Side-chain swaps in an antibody against GABARAPL2

The target is gamma-aminobutyric acid receptor-associated protein-like 2 (GABARAPL2): MKWMFKEDHSLEHRCVESAKIRAKYPDRVPVIVEKVSGSQIVDIDKRKYLVPSDITVAQFMWIIRKRIQLPSEKAIFLFVDKTVPQSSLTMGHALREGKKMKMDYLYVAYSGENHFWLLRAIAG

The starting antibody Fv, numbered sequentially along each chain, is: VH: QVQLVQSGAEVKKPGSSVKVSCKASGGTDTNYVISWVRQAPGQGLEYLGWIFLDRLITKYNEKFKGRVTITADKSTSTAYMELSSLRSEDTAVYYCARTNLTMDPDKNEDYWGQGTMVTVSS VL: DVVMTQSPLSLPVTLGQPASISCRSSQSLVDIDGDNYLYWFQQRPGQSPRRLIYKASNRSSGVPDRFSGSGSGTDFTLKISRVEAEDVGVYYCMQALQYPPTFGQGTKLEIK

A model of the two together, with the target as the first chain:
């Protein structure tokens, strides 16, 4: 997946900015949210979030659903490090399990149920 | 090591229902999809639907919507496929397959159950 | 639904010789990112299917390098450079761009 935020900002600048945010807000996780490339779900209008580390992935999904006004019958899937995290995982644990650059942002991709990503999961 | 173990073969009469189970073992998470695929004798493979175990979200092939129901029990890591109003054309081996929801090619592995023969005859 | 057509349906091959299986889709399998959502499966006698090739040309883990996939759009090929006895079975192509995923009819590979 191509991250627009990474295209706009160098690794050094992202890590410096994220480190400053984490030092100022130690109980929070700085998060970048972007749509999976080619997904037909609505684009999010805000990509930078500062979330409490103790909220769950499920609670963060609800925040994203509300932001994109996703109808209640439509599913959303979140990806951290190319993997769907368990919905009960906290955002703080998701940051540690991401294991990219220690001080970079937590990157969360989202996709709908439009089969683009789920077709990859069929039959193996 | 992930293993998928399916319930045993079944012989059914037309108009009845069958429920096939698929138990996953050896894994540690619920972040995967169980897909159901069937294979009629001497024929190719046909997709029925899937369930995402973590949130119990389902999707069906519309050809079978109304006759197929896919469910799961997260506490036992077991998925179920129920096919109703059985016809002789439903005679097939029914497979479950597990796929992780990942974009990472290193984690993009497939796992298949051994298959369950369902025979529909009068 | 996308129709997948394989040829040949029966493929007798001499041990050590190459084999080639064709798959054609009724619609292009190229997504917006340029990837081809075409998959190849092997089903040995009495066994469940296993994935050999994903996204037209990528070998799955544990698949010998004598297997290769190629093609784009609507026309795809699976090649076995030197057929071995363990390669006996039925080979299926599958598209995974459009829901539901659909399979070709299968190609039965046999040793002469």
């Amino acid at each position: 997946m191509k991250w627009m935020f990474k295209e706009d900002h160098s690794l050094e600048h992202r890590c410096v900015e994220s480190a400053k945010i984490r030092a100022k807000y130690p109980d929070r996780v700085p998060v970048i949210v972007e749509k999976v490339s080619g997904s037909q779900i609505v684009d999010i209008d805000k990509r930078k979030y500062l979330v409490p580390s103790d909220i769950t992935v499920a609670q963060f999904m609800w925040i994203i659903r509300k932001r994109i006004q996703l109808p209640s019958e439509k599913a959303i899937f979140l990806f951290v490090d190319k993997t769907v995290p368990q919905s009960s995982l906290t955002m703080g644990h998701a940051l540690r399990e991401g294991k990219k650059m220690k001080m970079d942002y937590l990157y969360v991709a989202y996709s709908g149920e439009n089969h683009f990503w789920l077709l990859r999961a069929i039959a193996g | 090591q992930v293993q998928l173990v399916q319930s045993g073969a079944e012989v059914k009469k037309p108009g009845s229902s069958v429920k096939v189970s698929c138990k996953a073992s050896g894994g540690t998470d619920t972040n995967y999809v169980i897909s159901w695929v069937r294979q009629a004798p001497g024929q190719g493979l046909e997709y029925l639907g899937w369930i995402f175990l973590d949130r119990l979200i389902t999707k069906y092939n519309e050809k079978f919507k109304g006759r197929v129901t896919i469910t799961a029990d997260k506490s036992t890591s077991t998925a179920y496929m129920e096919l109703s109003s059985l016809r002789s054309e439903d005679t097939a081996v029914y497979y479950c397959a597990r796929t992780n929801l990942t974009m990472d090619p290193d984690k993009n592995e497939d796992y298949w159950g051994q298959g369950t023969m369902v025979t529909v005859s009068s | 639904d996308v129709v997948m057509t394989q040829s040949p349906l029966s493929l007798p091959v001499t041990l050590g010789q190459p084999a080639s299986i064709s798959c054609r889709s009724s619609q292009s399998l190229v997504d917006i990112d340029g990837d081809n959502y075409l998959y190849w499966f092997q089903q040995r006698p009495g066994q469940s299917p296993r994935r050999l090739i994903y996204k037209a040309s990528n070998r799955s883990s544990g698949v010998p390098d004598r297997f290769s996939g190629s093609g784009s759009g609507t026309d795809f090929t699976l090649k076995i450079s030197r057929v071995e006895a363990e390669d006996v079975g039925v080979y299926y192509c599958m598209q995974a761009l459009q829901y539901p995923p659909t399979f070709g009819q299968g190609t039965k590979l046999e040793i002469k």

All structures and effects described here are predicted by a model, not measured, and real binding may differ.

The first variant makes the swap heavy Met103Phe in the starting design, which serves as the reference until a variant improves on it. In CDR-H3, Met103 rests against the target's Phe79 and Lys82 and shares a backbone hydrogen bond with that lysine. The swap is predicted to be harmful. The model cannot place this variant reliably, so contacts offer no explanation, though a rigid ring may be harder to fit into this version of the loop than flexible methionine.

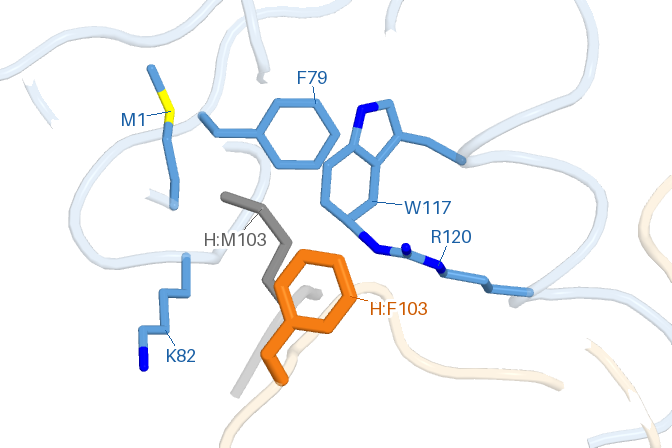
Heavy Met103Phe is overlaid on the reference pose, with the old side chain in gray, the new one in orange, and target residues including Phe79 and Lys82 in blue. Here and below, any dashes link polar atoms that lie close in one sampled model; the text counts only contacts that most of the models share.

Heavy Arg55Glu alters a CDR-H2 arginine that lies against the target's Met61 and hydrogen-bonds to the backbone of its Ile76. The predicted effect is strongly negative, and no dependable pose emerges. Glutamate is shorter, opposite in charge and unable to donate a hydrogen bond, so it probably cannot take over either role.

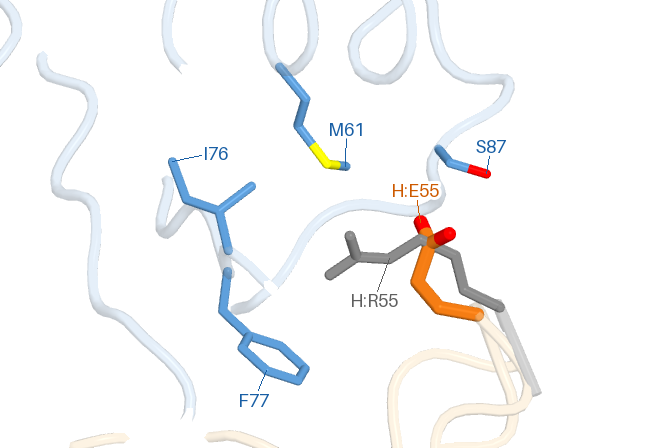
Heavy Arg55Glu is overlaid on the reference pose near target Met61, Ile76 and Phe77.

Heavy Arg55Gln offers a neutral amide in place of the same arginine, beside target Met61 and Ile76. This swap is predicted to be harmful, and the pose is uncertain. Since glutamine carries no charge, negative charge alone is unlikely to explain the sensitivity of this position.

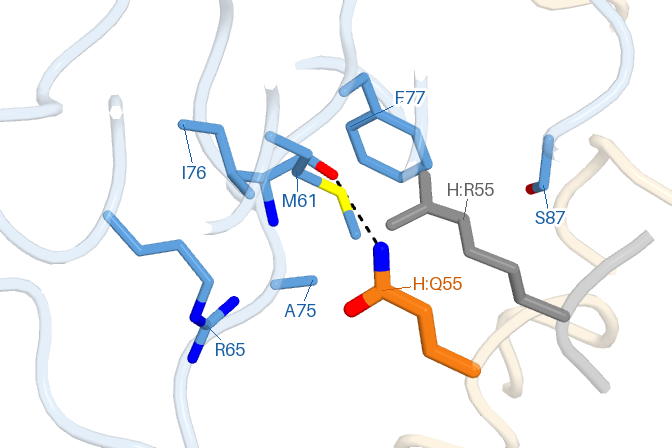
Heavy Arg55Gln is shown with target Met61, Arg65, Ile76 and Phe77.

With heavy Met103Asp, a short acid replaces the methionine that touches target Phe79 and Lys82. The predicted effect is negative. The model settles on no clear arrangement, but aspartate plausibly makes a poor neighbor for the phenylalanine ring, even with a lysine nearby.

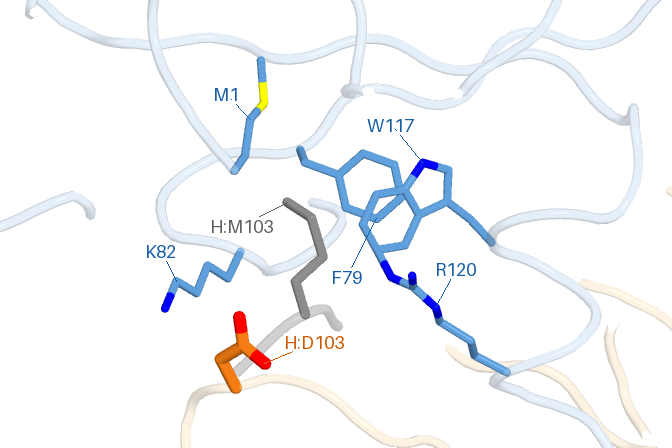
Heavy Met103Asp is overlaid on the reference pose near target Phe79 and Lys82.

Heavy Asp104Asn removes the charge from a CDR-H3 residue that leans on target Lys82. The swap is predicted to be harmless, but brings no gain and is not kept. Asparagine makes no consistent target contact. Elsewhere, heavy Arg55 reaches target Ser87, and light Lys55 is no longer close to the like-charged target Arg120. The acid appears dispensable.

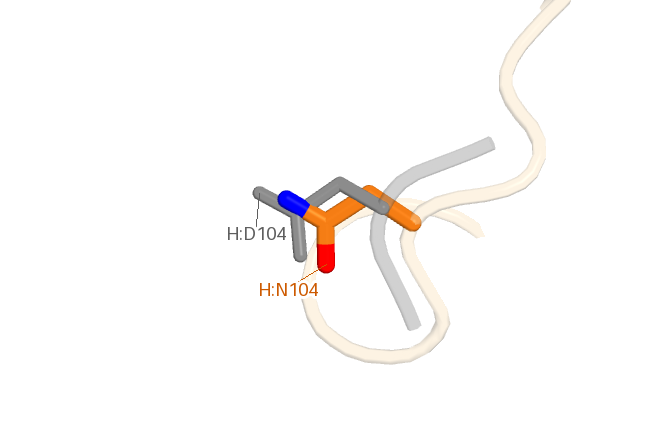
Heavy Asp104Asn is shown with the reference overlaid on the variant's pose and no target residue near enough to draw.

Heavy Arg55Asn puts a small amide where arginine meets target Met61 and the Ile76 backbone. The model predicts harm and leaves the pose unresolved. All three replacements are shorter than arginine and lack its positive charge, suggesting that its reach, its charged hydrogen-bonding tip or both matter here.

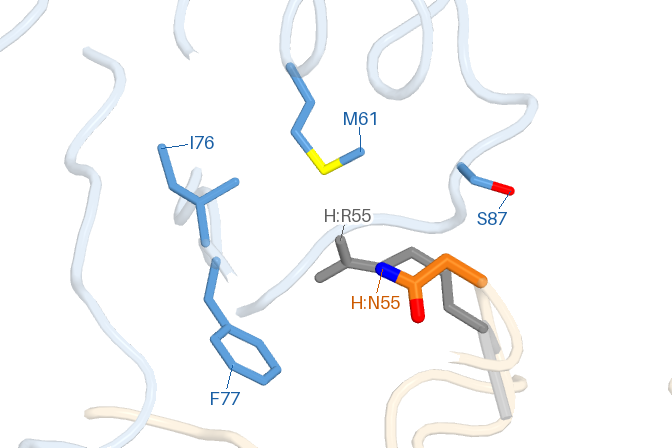
Heavy Arg55Asn is shown with target Met61, Ile76, Phe77 and Ser87.

Heavy Thr99Lys lengthens a CDR-H3 residue that touches Gly124, the target's last residue. The predicted effect is strongly positive, and this variant becomes the reference. Lysine lies against Ile122 in the target's terminal helix. Its neighbors adjust as well: heavy Leu101 gains contact with target Ile122, and heavy Thr102 with target Thr83, while light Lys55 is no longer near target Arg120. Against this, heavy Met103 loses its packing with target Lys82, and heavy Asp104 approaches the like-charged target Asp81. The long lysine probably helps seat the whole loop against the helix.

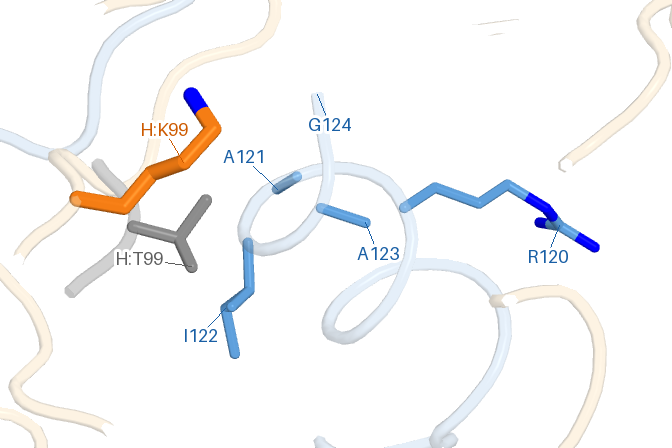
Heavy Thr99Lys is shown with target residues Arg120 through Gly124.

In CDR-L3, light Gln98Val changes a residue that only grazes target Leu119. The predicted effect is neutral, so glutamine stays. Valine makes the same marginal contact, as might be expected at the rim of an interface.

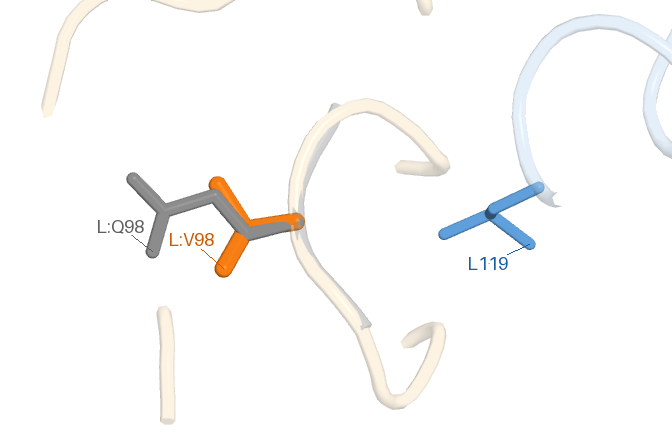
Light Gln98Val is shown near target Leu119, with the reference overlaid on the variant's pose.

Heavy Asn100Ile replaces a polar CDR-H3 residue in faint contact with target Ala121. The swap is predicted to be helpful and joins Lys99 in the reference. Isoleucine itself only brushes target Thr83 and Ala121, but heavy Lys99 now also reaches target Gly124, while heavy Thr30 loses a hydrogen bond to target Gln86. The benefit may be indirect, with a β-branched side chain steadying the loop.

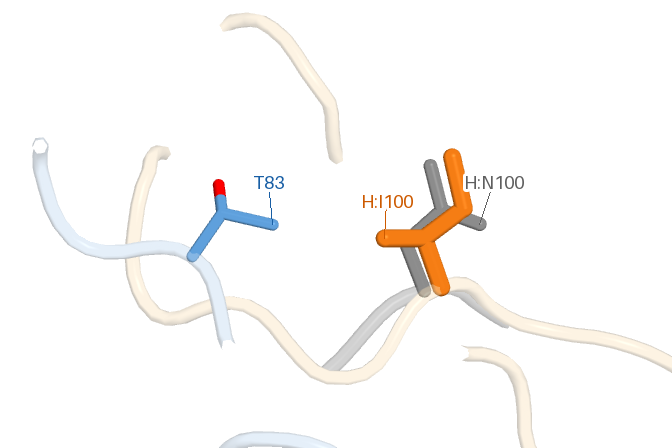
Heavy Asn100Ile is shown beside target Thr83.

Light Tyr99Phe removes the hydroxyl from a CDR-L3 ring that rests on target Leu119. The prediction is essentially unchanged, and tyrosine is retained. Phenylalanine preserves the contact, suggesting that the ring does the work, although light Tyr37 loses its hydrogen bond to target Arg120.

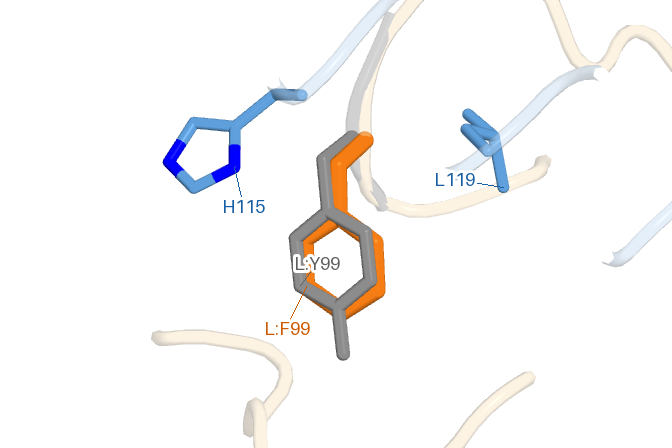
Light Tyr99Phe is shown with target His115 and Leu119.

Heavy Met103Phe is now made in the current reference, where methionine touches target Phe79 and keeps its backbone bond to target Lys82. Here the swap is predicted to be harmless, though with no advantage it is not carried forward. Phenylalanine maintains both interactions and adds contacts with target Trp117, Arg120 and Ala121, so more contact need not mean a better design. The contrast with the first variant suggests that heavy Lys99, Ile100 or both help the loop accommodate the ring.

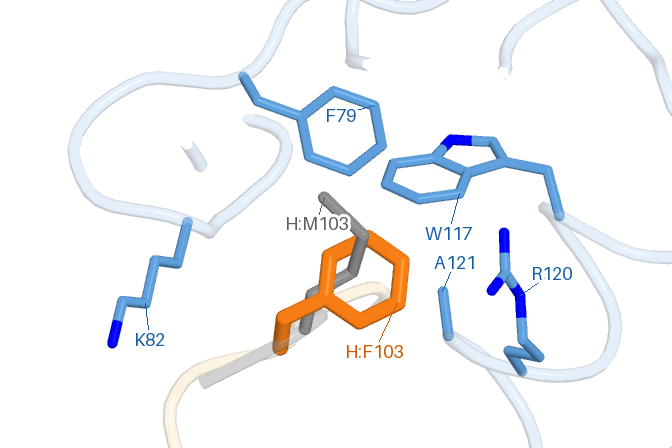
Heavy Met103Phe is shown with target Phe79, Lys82, Trp117, Arg120 and Ala121.

Heavy Asp110Gln changes an acid at the base of CDR-H3 that has no lasting contact with the target. The predicted effect is positive, making this variant the reference. Glutamine just reaches target Ile122 and Ala123, and light Arg51, a framework residue, gains a hydrogen bond to the backbone of that alanine. Removing the acid may free the arginine to engage the end of the helix.

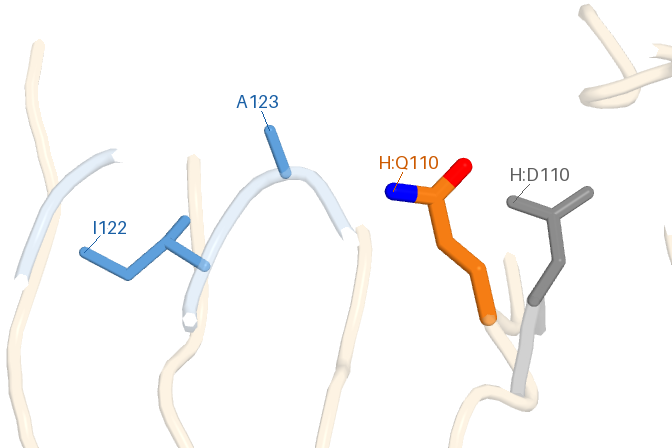
Heavy Asp110Gln is shown with target Ile122 and Ala123.

Light Gln98Leu places another hydrophobic side chain where glutamine skims target Leu119. It is predicted to be neither helpful nor harmful, and the reference stands. Leucine makes no more of this contact than valine does, and heavy Leu101 loses touch with target Trp117. The position seems too peripheral to reward hydrophobicity.

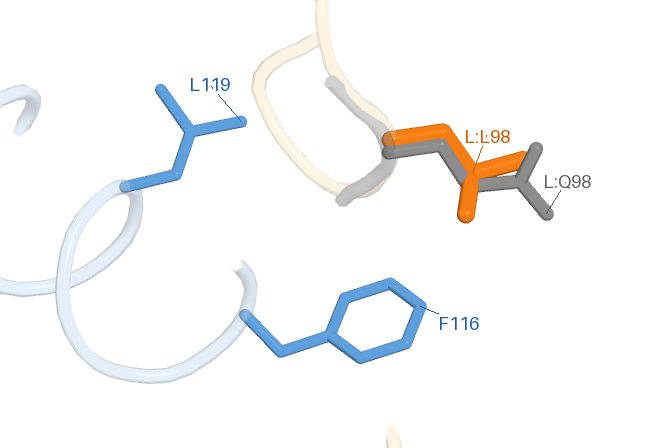
Light Gln98Leu is shown with target Phe116 and Leu119.

Heavy Ile100Val trims a side chain that lightly touches target Thr83 and Ala121. The predicted effect is negligible, and isoleucine stays. Valine keeps both faint contacts, while heavy Leu101 trades target Trp117 for Ile122. Valine is also β-branched, which fits a role in shaping the loop.

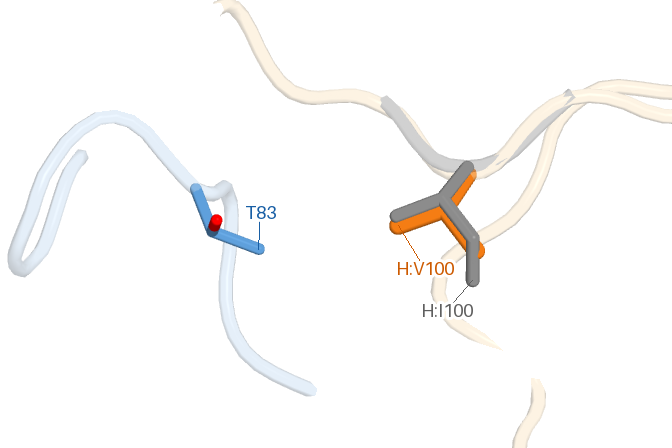
Heavy Ile100Val is shown beside target Thr83.

The best design overall carries heavy Thr99Lys/Asn100Ile/Asp110Gln. It is predicted to be far better than the start and has a confidently modelled interface. Its sequence is: VH: QVQLVQSGAEVKKPGSSVKVSCKASGGTDTNYVISWVRQAPGQGLEYLGWIFLDRLITKYNEKFKGRVTITADKSTSTAYMELSSLRSEDTAVYYCARKILTMDPDKNEQYWGQGTMVTVSS VL: DVVMTQSPLSLPVTLGQPASISCRSSQSLVDIDGDNYLYWFQQRPGQSPRRLIYKASNRSSGVPDRFSGSGSGTDFTLKISRVEAEDVGVYYCMQALQYPPTFGQGTKLEIK

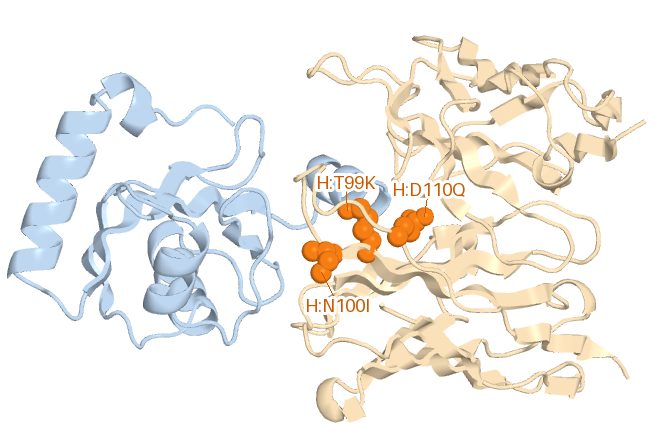
The final complex is shown with the target in pale blue, the antibody in pale orange and heavy Thr99Lys/Asn100Ile/Asp110Gln as orange spheres.

The predictions favor a binder that holds both the target's terminal helix and its strand and loop from Ile76 to Ser87. In the final model, hydrophobic side chains cover much of this surface: heavy Phe52 and Leu101 meet target Phe77 and Val84, heavy Trp50 meets target Leu118 and Ile122, and an aromatic ring at light 99 meets target Leu119. The CDR-H3 backbone hydrogen-bonds to target Lys82 and Val84, and light Asp31 and Asp33 form salt bridges with target Arg120. Most of these roles rest on modelled contacts alone.

Among the positions varied, the predictions favor arginine at heavy 55, lysine at heavy 99, a β-branched hydrophobic residue at heavy 100, and glutamine over aspartate at heavy 110. Methionine suits heavy 103, where phenylalanine is tolerated only in the altered loop. They disfavor shorter neutral or acidic residues at heavy 55 and aspartate at heavy 103, and show little to gain from a hydrophobic residue at light 98 or from removing the charge at heavy 104.